# Side-chain changes in a nanobody against a dienelactone hydrolase domain protein

The target is a dienelactone hydrolase domain-containing protein from Sphingomonadales. The site spans its glycine-rich N-terminal loop, the strands that follow, and neighboring loops and helices.

Target sequence: MNDTGGGEPYAYFHGTKALLGELFRPRLQPNGRVVLVIHEADGIGGNVRRHCHKLADLGYTALAADMHGNGEPLEGEAMRRALDEFRKHPDLVRGRVRAGFDALLSVTGVNPAASAAIGFCFGGFAALELARSGAEIAAVASFHGLLTTARPAQTGGVNARIAVFTGARDPLVPHEDVAAFQREMMQAQAQWQLTTYGDARHSFTNEDVDRLGDARMAYDAAAHRLSWRALIDFLDLSLASQSII

Starting nanobody: EVQLLESGGGEVQPGGSLRLSCAASGFTVSDNVMGWYRQAPGKQREWVSTIRPSGRINYAESVKGRFTISRDNAKNTLYLQMSSLRAEDTAVYYCAAILLKRLGPVPVGNPQNVYWGQGTLVTVKP

This is the structural model for those sequences.
Amino acid sequence: MNDTGGGEPYAYFHGTKALLGELFRPRLQPNGRVVLVIHEADGIGGNVRRHCHKLADLGYTALAADMHGNGEPLEGEAMRRALDEFRKHPDLVRGRVRAGFDALLSVTGVNPAASAAIGFCFGGFAALELARSGAEIAAVASFHGLLTTARPAQTGGVNARIAVFTGARDPLVPHEDVAAFQREMMQAQAQWQLTTYGDARHSFTNEDVDRLGDARMAYDAAAHRLSWRALIDFLDLSLASQSII
Amino acid sequence: EVQLLESGGGEVQPGGSLRLSCAASGFTVSDNVMGWYRQAPGKQREWVSTIRPSGRINYAESVKGRFTISRDNAKNTLYLQMSSLRAEDTAVYYCAAILLKRLGPVPVGNPQNVYWGQGTLVTVKP
């Protein structure tokens, strides 16, 4: 579905790479907290935009990050190559996410203690990479994201609180990878939590995903609702409130 | 040199229509992110609409269904067709370009690489 309810374009750079995010400002009273939202494999689309609107309705300022460049989605081989490069090269993905995080802090002026990053699918992996990099960010959350990494977190190297929401029937995130993630977080001495939804598959938050006809993926309304409520509580617990003067 | 020249503003009755134009020079409209913003008296500038190189369009909630952004790539011109105008639409309307390629070092004061027109006044009578 073509979602024409996108956010205000916000341009930024990672090195010489031009990136075009989308900024979602609250209509009601701002709550002084900000969230970077990282997109699925193909780019900023309807699912990310819907979740950015949900955050804005709750008083957060959200920035949908652009991981691919020029604010344009990728598909086919170009998409697969971009994802492979991010997975192979931690400095690349971490730097790319960091550029979006820095842009969010710059445009809002908010202290990192009131900031979070969340992501969906590929974006979940990217959000976790930001946490693994030791970024000064209060919280990070992953929805149905890949949990493996080419460079595990070091002991004491994770500043963010971490929440992972994953589906037990997600073939892209097998049980072995969930177990390895738990071991990594314990070794890193991170503050983390993980929730598994017994019937959920990949992309369980995405109301449009069934249109792809991919048996590995399915919208799961219960898992979506429960994980989103859990996310909101997690953000409320984890993030400082900041008066905007 | 990047230039954006708006035109088409004026006075209109409630429910009326206007078409704004923005002639661009120094860059190619179809290669960059083009948008409309507005600033009502005493308020901050607010985003109205954006069209991307791909042709993807986004609108602010307050104008969705009433305003249509478009471009004419042959004329290197951006348009905003406004209809069902209300008093709250009274503002100075600005054309903006977000350039996706750097034309040189990005100035400290322009980290987004954004360029603005001079604005055109739209007044919707009470």
């Amino acid at each position: 579905m073509n979602d024409t309810g996108g956010g205000e374009p916000y341009a930024y750079f990672h090195g010489t790479k031009a990136l075009l995010g989308e900024l979602f400002r609250p209509r009601l009273q701002p709550n002084g907290r900000v969230v970077l939202v990282i997109h699925e494999a193909d780019g900023i689309g309807g699912n990310v935009r819907r979740h950015c609107h949900k955050l804005a309705d709750l008083g957060y300022t959200a920035l949908a990050a652009d991981m691919h460049g020029n604010g344009e989605p990728l598909e086919g081989e170009a998409m697969r190559r971009a994802l492979d490069e991010f997975r192979k090269h931690p400095d690349l993905v971490r730097g790319r996410v960091r550029a979006g995080f820095d842009a969010l802090l710059s445009v809002t002026g908010v202290n990192p203690a009131a900031s979070a990053a969340i992501g969906f699918c590929f974006g979940g992996f990217a959000a976790l990479e930001l946490a693994r990099s030791g970024a000064e960010i209060a919280a990070v959350a992953s929805f149905h994201g890949l949990l493996t990494t080419a460079r595990p977190a070091q002991t004491g190297g994770v500043n963010a609180r971490i929440a992972v929401f994953t589906g037990a029937r997600d073939p892209l995130v097998p049980h072995e990878d969930v177990a390895a993630f738990q071991r990594e977080m314990m070794q890193a001495q991170a503050q983390w939590q993980l929730t598994t939804y017994g019937d959920a598959r990949h992309s369980f938050t995405n109301e449009d995903v069934d249109r792809l006809g991919d048996a590995r993926m399915a919208y799961d309304a219960a898992a979506h609702r429960l994980s989103w409520r859990a996310l909101i509580d997690f953000l409320d617990l984890s993030l400082a409130s900041q008066s905007i003067i | 040199e990047v230039q954006l020249l708006e035109s088409g503003g004026g006075e209109v009755q409630p429910g009326g229509s206007l078409r704004l134009s923005c002639a661009a020079s120094g860059f190619t409209v179809s290669d960059n992110v083009m948008g409309w913003y507005r600033q009502a008296p005493g308020k901050q500038r607010e985003w109205v609409s954006t069209i991307r190189p791909s042709g993807r369009i986004n609108y602010a909630e307050s104008v969705k269904g009433r305003f249509t952004i478009s471009r004419d790539n042959a004329k290197n011109t951006l348009y905003l067709q406004m209809s069902s105008l209300r008093a709250e639409d009274t503002a100075v309307y600005y054309c903006a370009a977000i350039l996706l390629k750097r034309l040189g070092p990005v100035p400290v004061g322009n980290p987004q690489n954004v360029y603005w027109g001079q604005g055109t006044l739209v007044t919707v009578k009470p």

Numbering is sequential along each chain, not by an antibody scheme. All structures and outcomes come from a structure prediction model's assessment of each interface, not from measurement.

## 1. V33M/N58Q

Q: What follows from lengthening the binder's Val33 in CDR1 and Asn58 in CDR2?

A: V33M/N58Q is disfavored by the calculation. Met33 keeps target Leu20 and reaches target Pro9, but binder Ile98 loses Pro9, suggesting that packing is merely traded. Gln58, like asparagine, only skims the target. The start remains the running best.

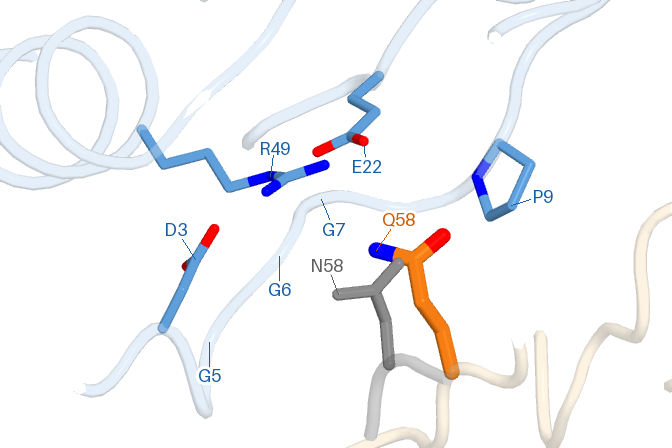
N58Q, with the old side chain gray, the new one orange, and target residues including Gly6, Glu22 and Arg49 blue. Throughout, dashed lines are the polar contacts of just the one model drawn; some don't hold up in repeat predictions, and the text doesn't count them.

## 2. I57P

Q: How does proline fare at CDR2 position 57?

A: I57P is predicted to be beneficial and becomes the running best. Ile57 grazes target Thr4, while Pro57 has no lasting contact. Proline may act by restraining the backbone, as binder Asn58 and Tyr59 gain hydrogen bonds to target Glu22 and Gly6, respectively. Binder Arg52, however, loses its Glu22 salt bridge.

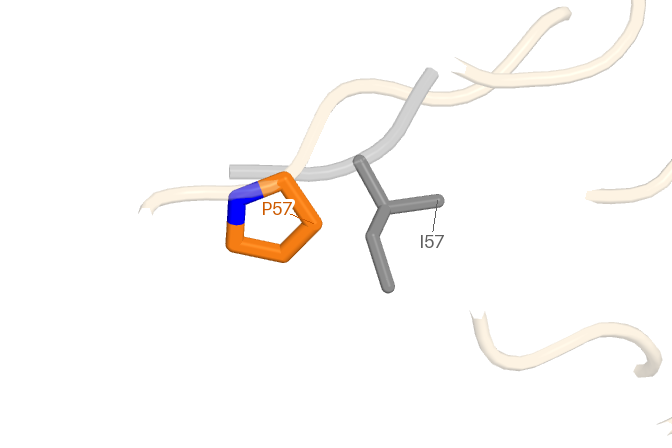
I57P, with no target residue near enough to draw.

## 3. I98L

Q: Does moving the side-chain branch at CDR3 position 98 matter?

A: With I98L the modelled interface improves, and the change is kept. Ile98 packs against target Pro9 and Leu20, whereas Leu98 only brushes Ala11 and Leu20. The benefit may be indirect: binder Thr50 and Arg52 take up that packing, and the binder's Gly109 backbone hydrogen-bonds to target Tyr10.

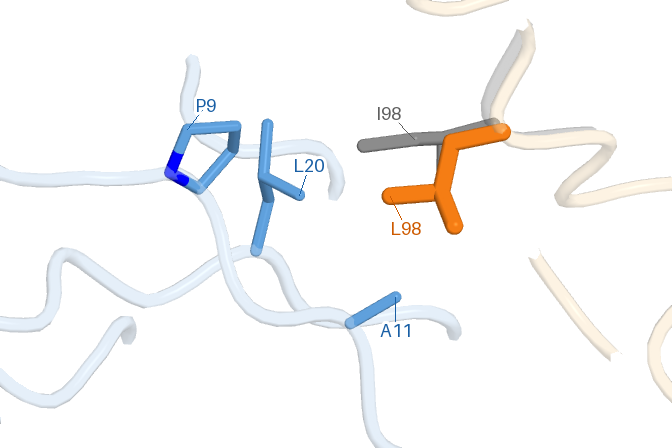
I98L beside target Pro9, Ala11 and Leu20.

## 4. R52D/L98I

Q: What if CDR2 position 52 reverses charge while Ile98 returns?

A: R52D/L98I scores far below the running best. The model cannot place the binder reliably. Arg52 had rested against target Leu20 and Glu72 and hydrogen-bonded to the Gly71 backbone. Since variant 2 accommodates Ile98, the likely culprit is aspartate, which is short and may be repelled by target Glu22 and Glu72.

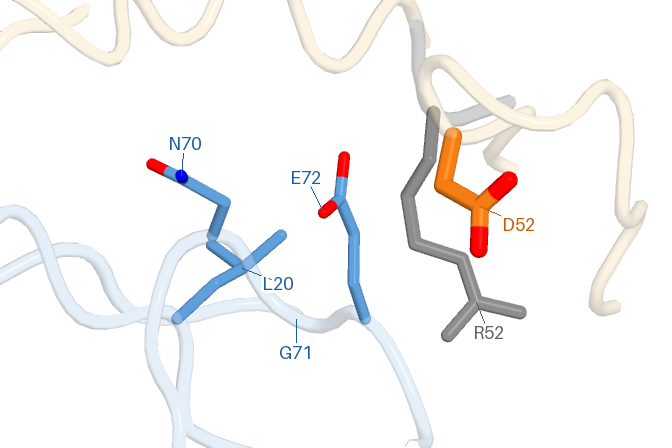
R52D with target Leu20, Asn70, Gly71 and Glu72.

## 5. L103I/V108I

Q: What do isoleucines at CDR3 positions 103 and 108 do?

A: L103I/V108I is strongly disfavored by the calculation, leaving no dependable pose. Previously, Leu103 lightly touched target Phe13 and Val108 lay against target Ala103. Both changes preserve hydrophobicity, so shape may matter here, but neither can be singled out.

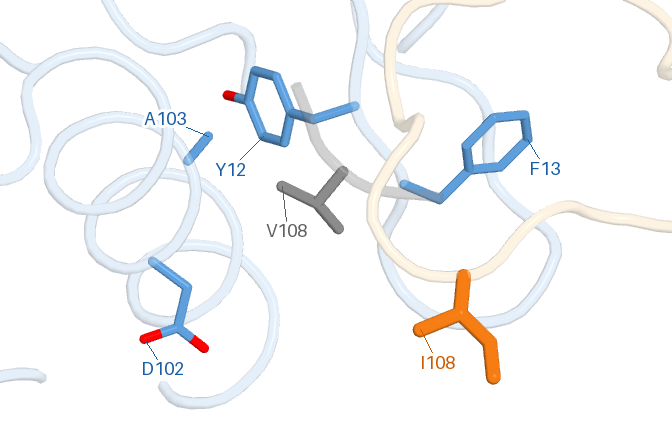
V108I laid onto the earlier design's pose, with target Tyr12, Phe13, Asp102 and Ala103.

## 6. R56H

Q: How does histidine compare with arginine at CDR2 position 56?

A: R56H is predicted to be deleterious. Arg56 packs against target Pro73, which the shorter histidine hardly reaches, so length probably helps. The hydrogen bond from binder Gly109 to target Tyr10 also disappears.

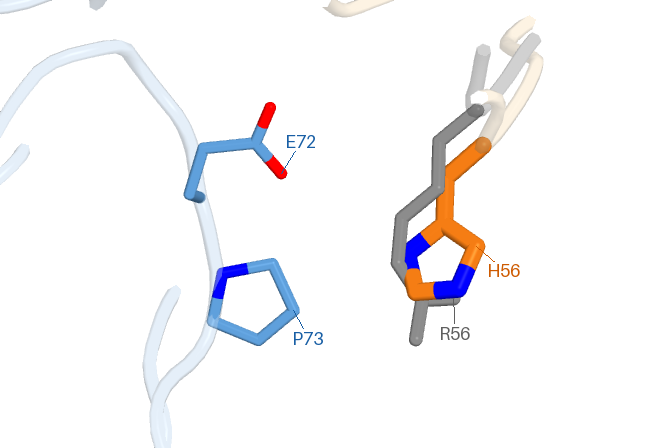
R56H near target Glu72 and Pro73.

## 7. G104Y/P107V

Q: What happens when CDR3 trades a glycine and a proline for tyrosine and valine?

A: G104Y/P107V is predicted to be roughly neutral and is not kept. Gly104 had only grazed target Phe13, Pro107 had no stable partner, and neither replacement engages the target steadily, which may explain the indifference.

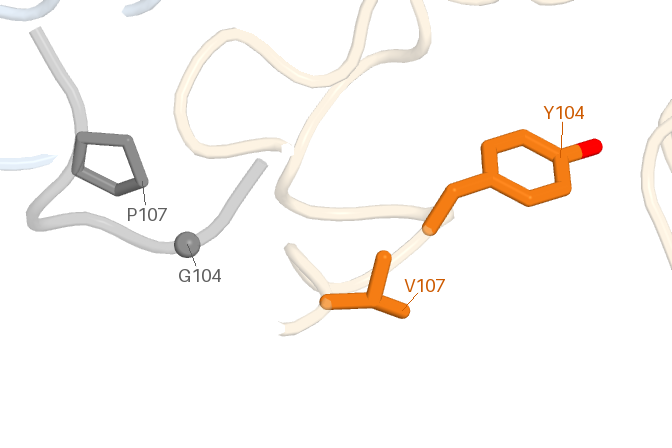
G104Y/P107V, with the old binder laid onto the new pose and no target residue close enough to draw.

## 8. L98V/P107Y

Q: How does CDR3 respond to a smaller residue at 98 and an aromatic at 107?

A: The modelled interface deteriorates sharply with L98V/P107Y. Leu98 had made light contact with target Ala11 and Leu20, and Pro107 no persistent contact. No trustworthy pose emerges, so contacts cannot explain the drop.

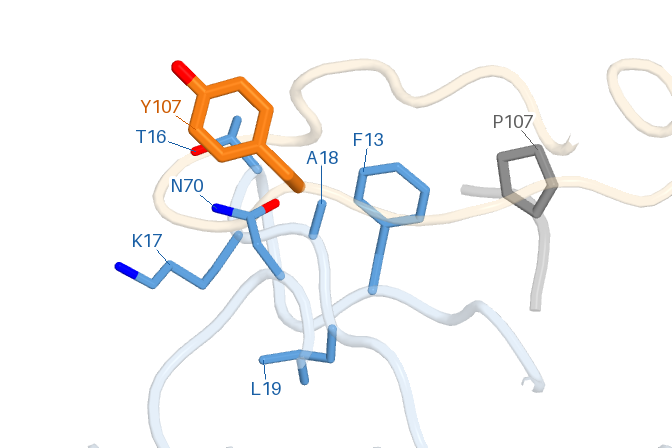
P107Y laid onto the earlier design's pose, near target residues including Phe13, Ala18 and Asn70.

## 9. G104M

Q: What does methionine alone do at binder position 104?

A: G104M scores far below the running best. Like glycine, methionine just brushes target Phe13, but the binder shifts, and its Val33 and Arg52 come off target Leu20. Bulk alone is an unlikely reason, given the tyrosine tolerated in variant 7.

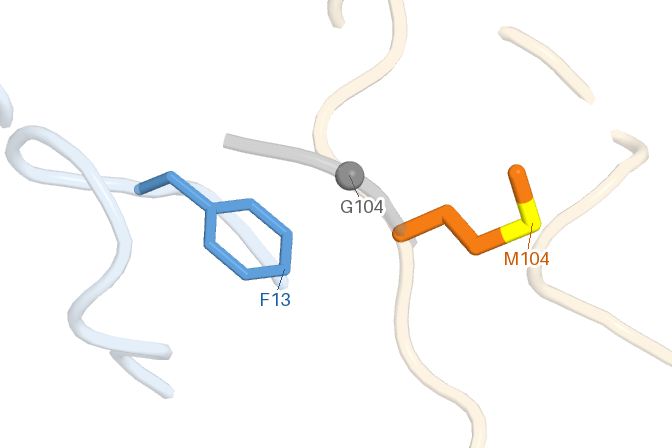
G104M beside target Phe13.

## 10. L98V

Q: How does valine at binder position 98 fare on its own?

A: L98V is predicted to be strongly deleterious. Valine keeps leucine's faint contacts with target Ala11 and Leu20, while binder Gly109 loses its bond to target Tyr10. Valine may underfill this spot, though the contacts hardly explain so large a penalty.

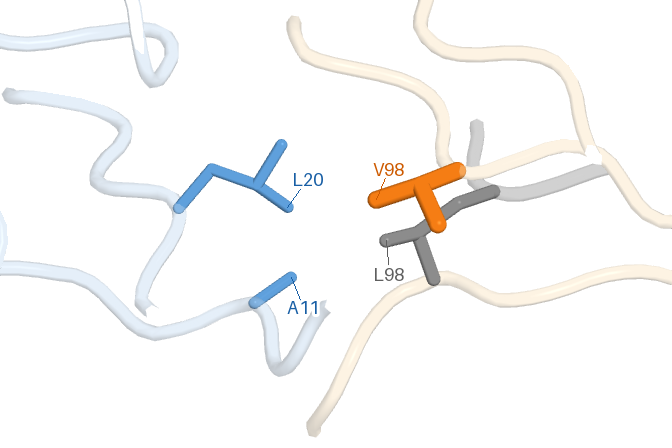
L98V with target Ala11 and Leu20.

## 11. L98M/G104L

Q: What about methionine at 98 with leucine at 104 in CDR3?

A: The calculation heavily disfavors L98M/G104L. Met98 reaches target Pro9, while Leu104 finds no steady partner. The pose moves, separating binder Thr50 from Pro9 and breaking binder Asn58's bond to target Glu22. Either change could be responsible.

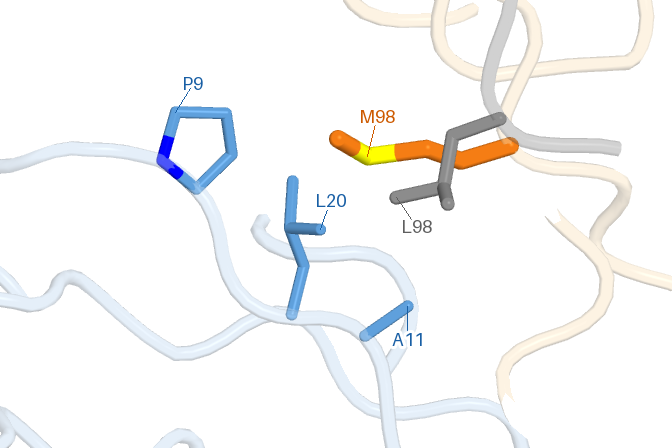
L98M among target Pro9, Ala11 and Leu20.

## 12. S54H/L100D

Q: What results from histidine at CDR2 position 54 and aspartate at CDR3 position 100?

A: S54H/L100D scores far below the running best, without a credible pose. Ser54 had hydrogen-bonded to target Glu72, and Leu100 had skimmed target Ala11, Phe13, Ala18 and Asn70. Losing the hydroxyl or placing a charge beside that mostly nonpolar patch could each be costly.

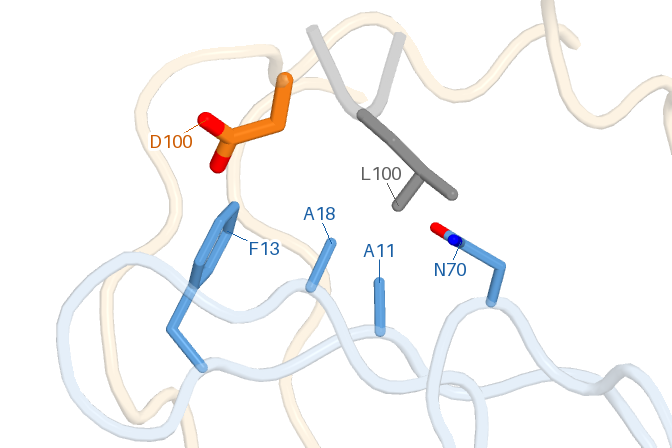
L100D laid onto the earlier design's pose, with target Ala11, Phe13, Ala18 and Asn70.

## 13. N58D/L98I

Q: What if binder position 58 turns acidic while Ile98 returns?

A: N58D/L98I is favored by the calculation and replaces variant 3 as the running best. Asp58 keeps the hydrogen bond to the target's Gly6 backbone but gives up the one to Glu22. In a shifted pose, binder Arg52 forms a salt bridge with Glu22, and Ile98 packs against target Pro9 and Leu20. Only N58D separates this design from variant 2, so aspartate earns the credit, perhaps because it suits nearby target Arg49.

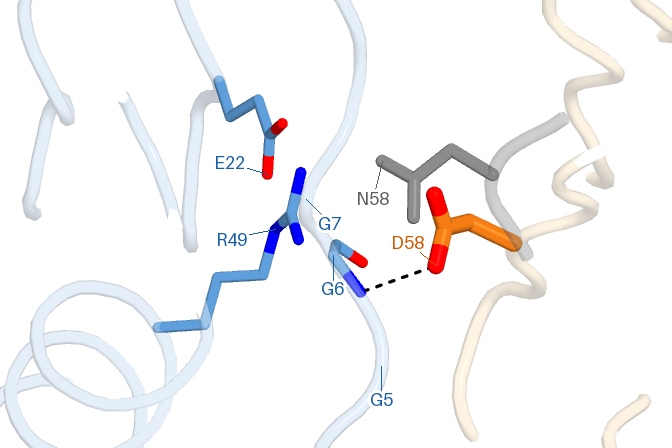
N58D with target Gly5, Gly6, Gly7, Glu22 and Arg49.

## 14. I98V

Q: In this new setting, what does trimming binder Ile98 by one carbon do?

A: With I98V the modelled interface deteriorates. Packing against target Pro9 and Leu20 gives way to glancing contact with Ala11 and Leu20, again suggesting that valine is too short.

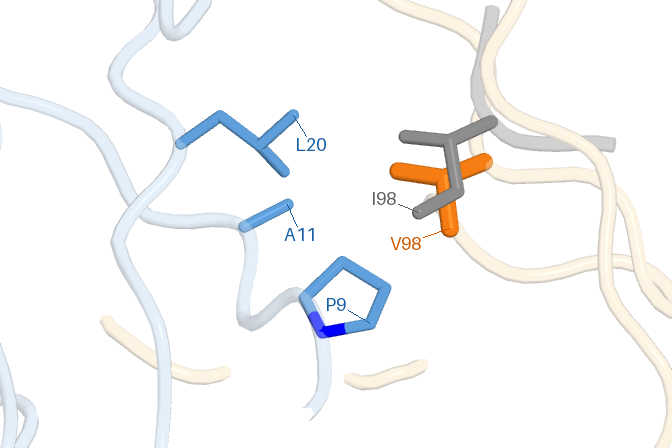
I98V beside target Pro9, Ala11 and Leu20.

## 15. Q112P

Q: How does proline compare with glutamine at CDR3 position 112?

A: Q112P scores about level with the running best, which stays. Proline retains packing against target Tyr10 and Ala11 but lacks glutamine's hydrogen bond to the Ala11 backbone, so that bond appears dispensable.

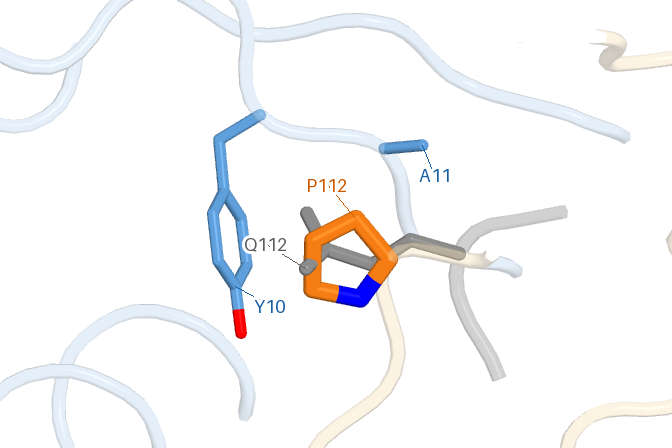
Q112P with target Tyr10 and Ala11.

## 16. P57I/G104K

Q: What comes of restoring binder Ile57 and placing lysine at 104?

A: P57I/G104K scores above the running best and is kept. Position 57 still has no stable contact, while Lys104 now grazes target Phe13. New packing of binder Pro105 against Phe13 and binder Arg56 against target Arg49 may explain the gain, but neither change is isolated.

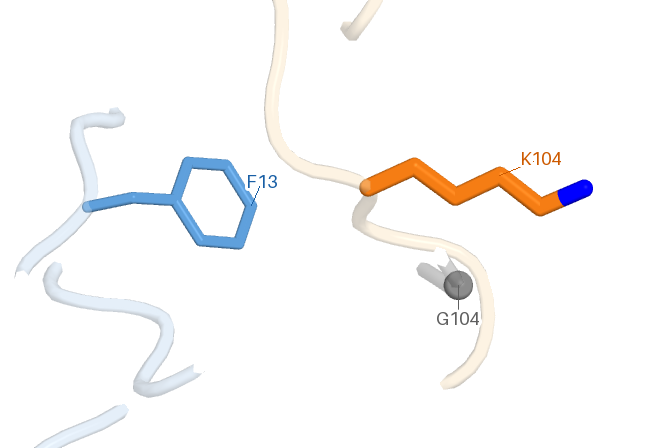
G104K near target Phe13, with the old binder laid onto the new pose.

## The overall best

Variant 16 is the overall best. It differs from the start only by N58D/G104K, yet scores far above it, with a confidently predicted interface.

Final sequence: EVQLLESGGGEVQPGGSLRLSCAASGFTVSDNVMGWYRQAPGKQREWVSTIRPSGRIDYAESVKGRFTISRDNAKNTLYLQMSSLRAEDTAVYYCAAILLKRLKPVPVGNPQNVYWGQGTLVTVKP

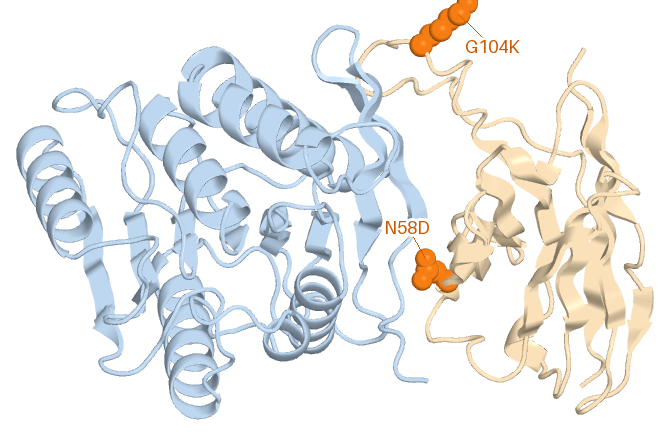
The final complex, with the target pale blue, the binder pale orange and the side chains that differ from the start as orange spheres.

## What this target wants

The predictions favor a polar CDR2: Arg52 pairing with target Glu22, a long Arg56 reaching target Asp3 and Thr4, and Asp58 bonding to the target's Gly6 backbone. Framework aromatics Tyr37 and Trp47 cover target Glu8, while binder Val33, Thr50 and Ile98 surround target Pro9. In CDR3, the model prefers isoleucine or leucine at 98 and places nonpolar Leu103 and Pro105 against target Phe13. Lysine at 104 is favored together with Ile57.

The predictions argue against Val98, His56, Met104 and probably Asp52 in the binder. S54H/L100D and L103I/V108I are also disfavored, though tested only as pairs.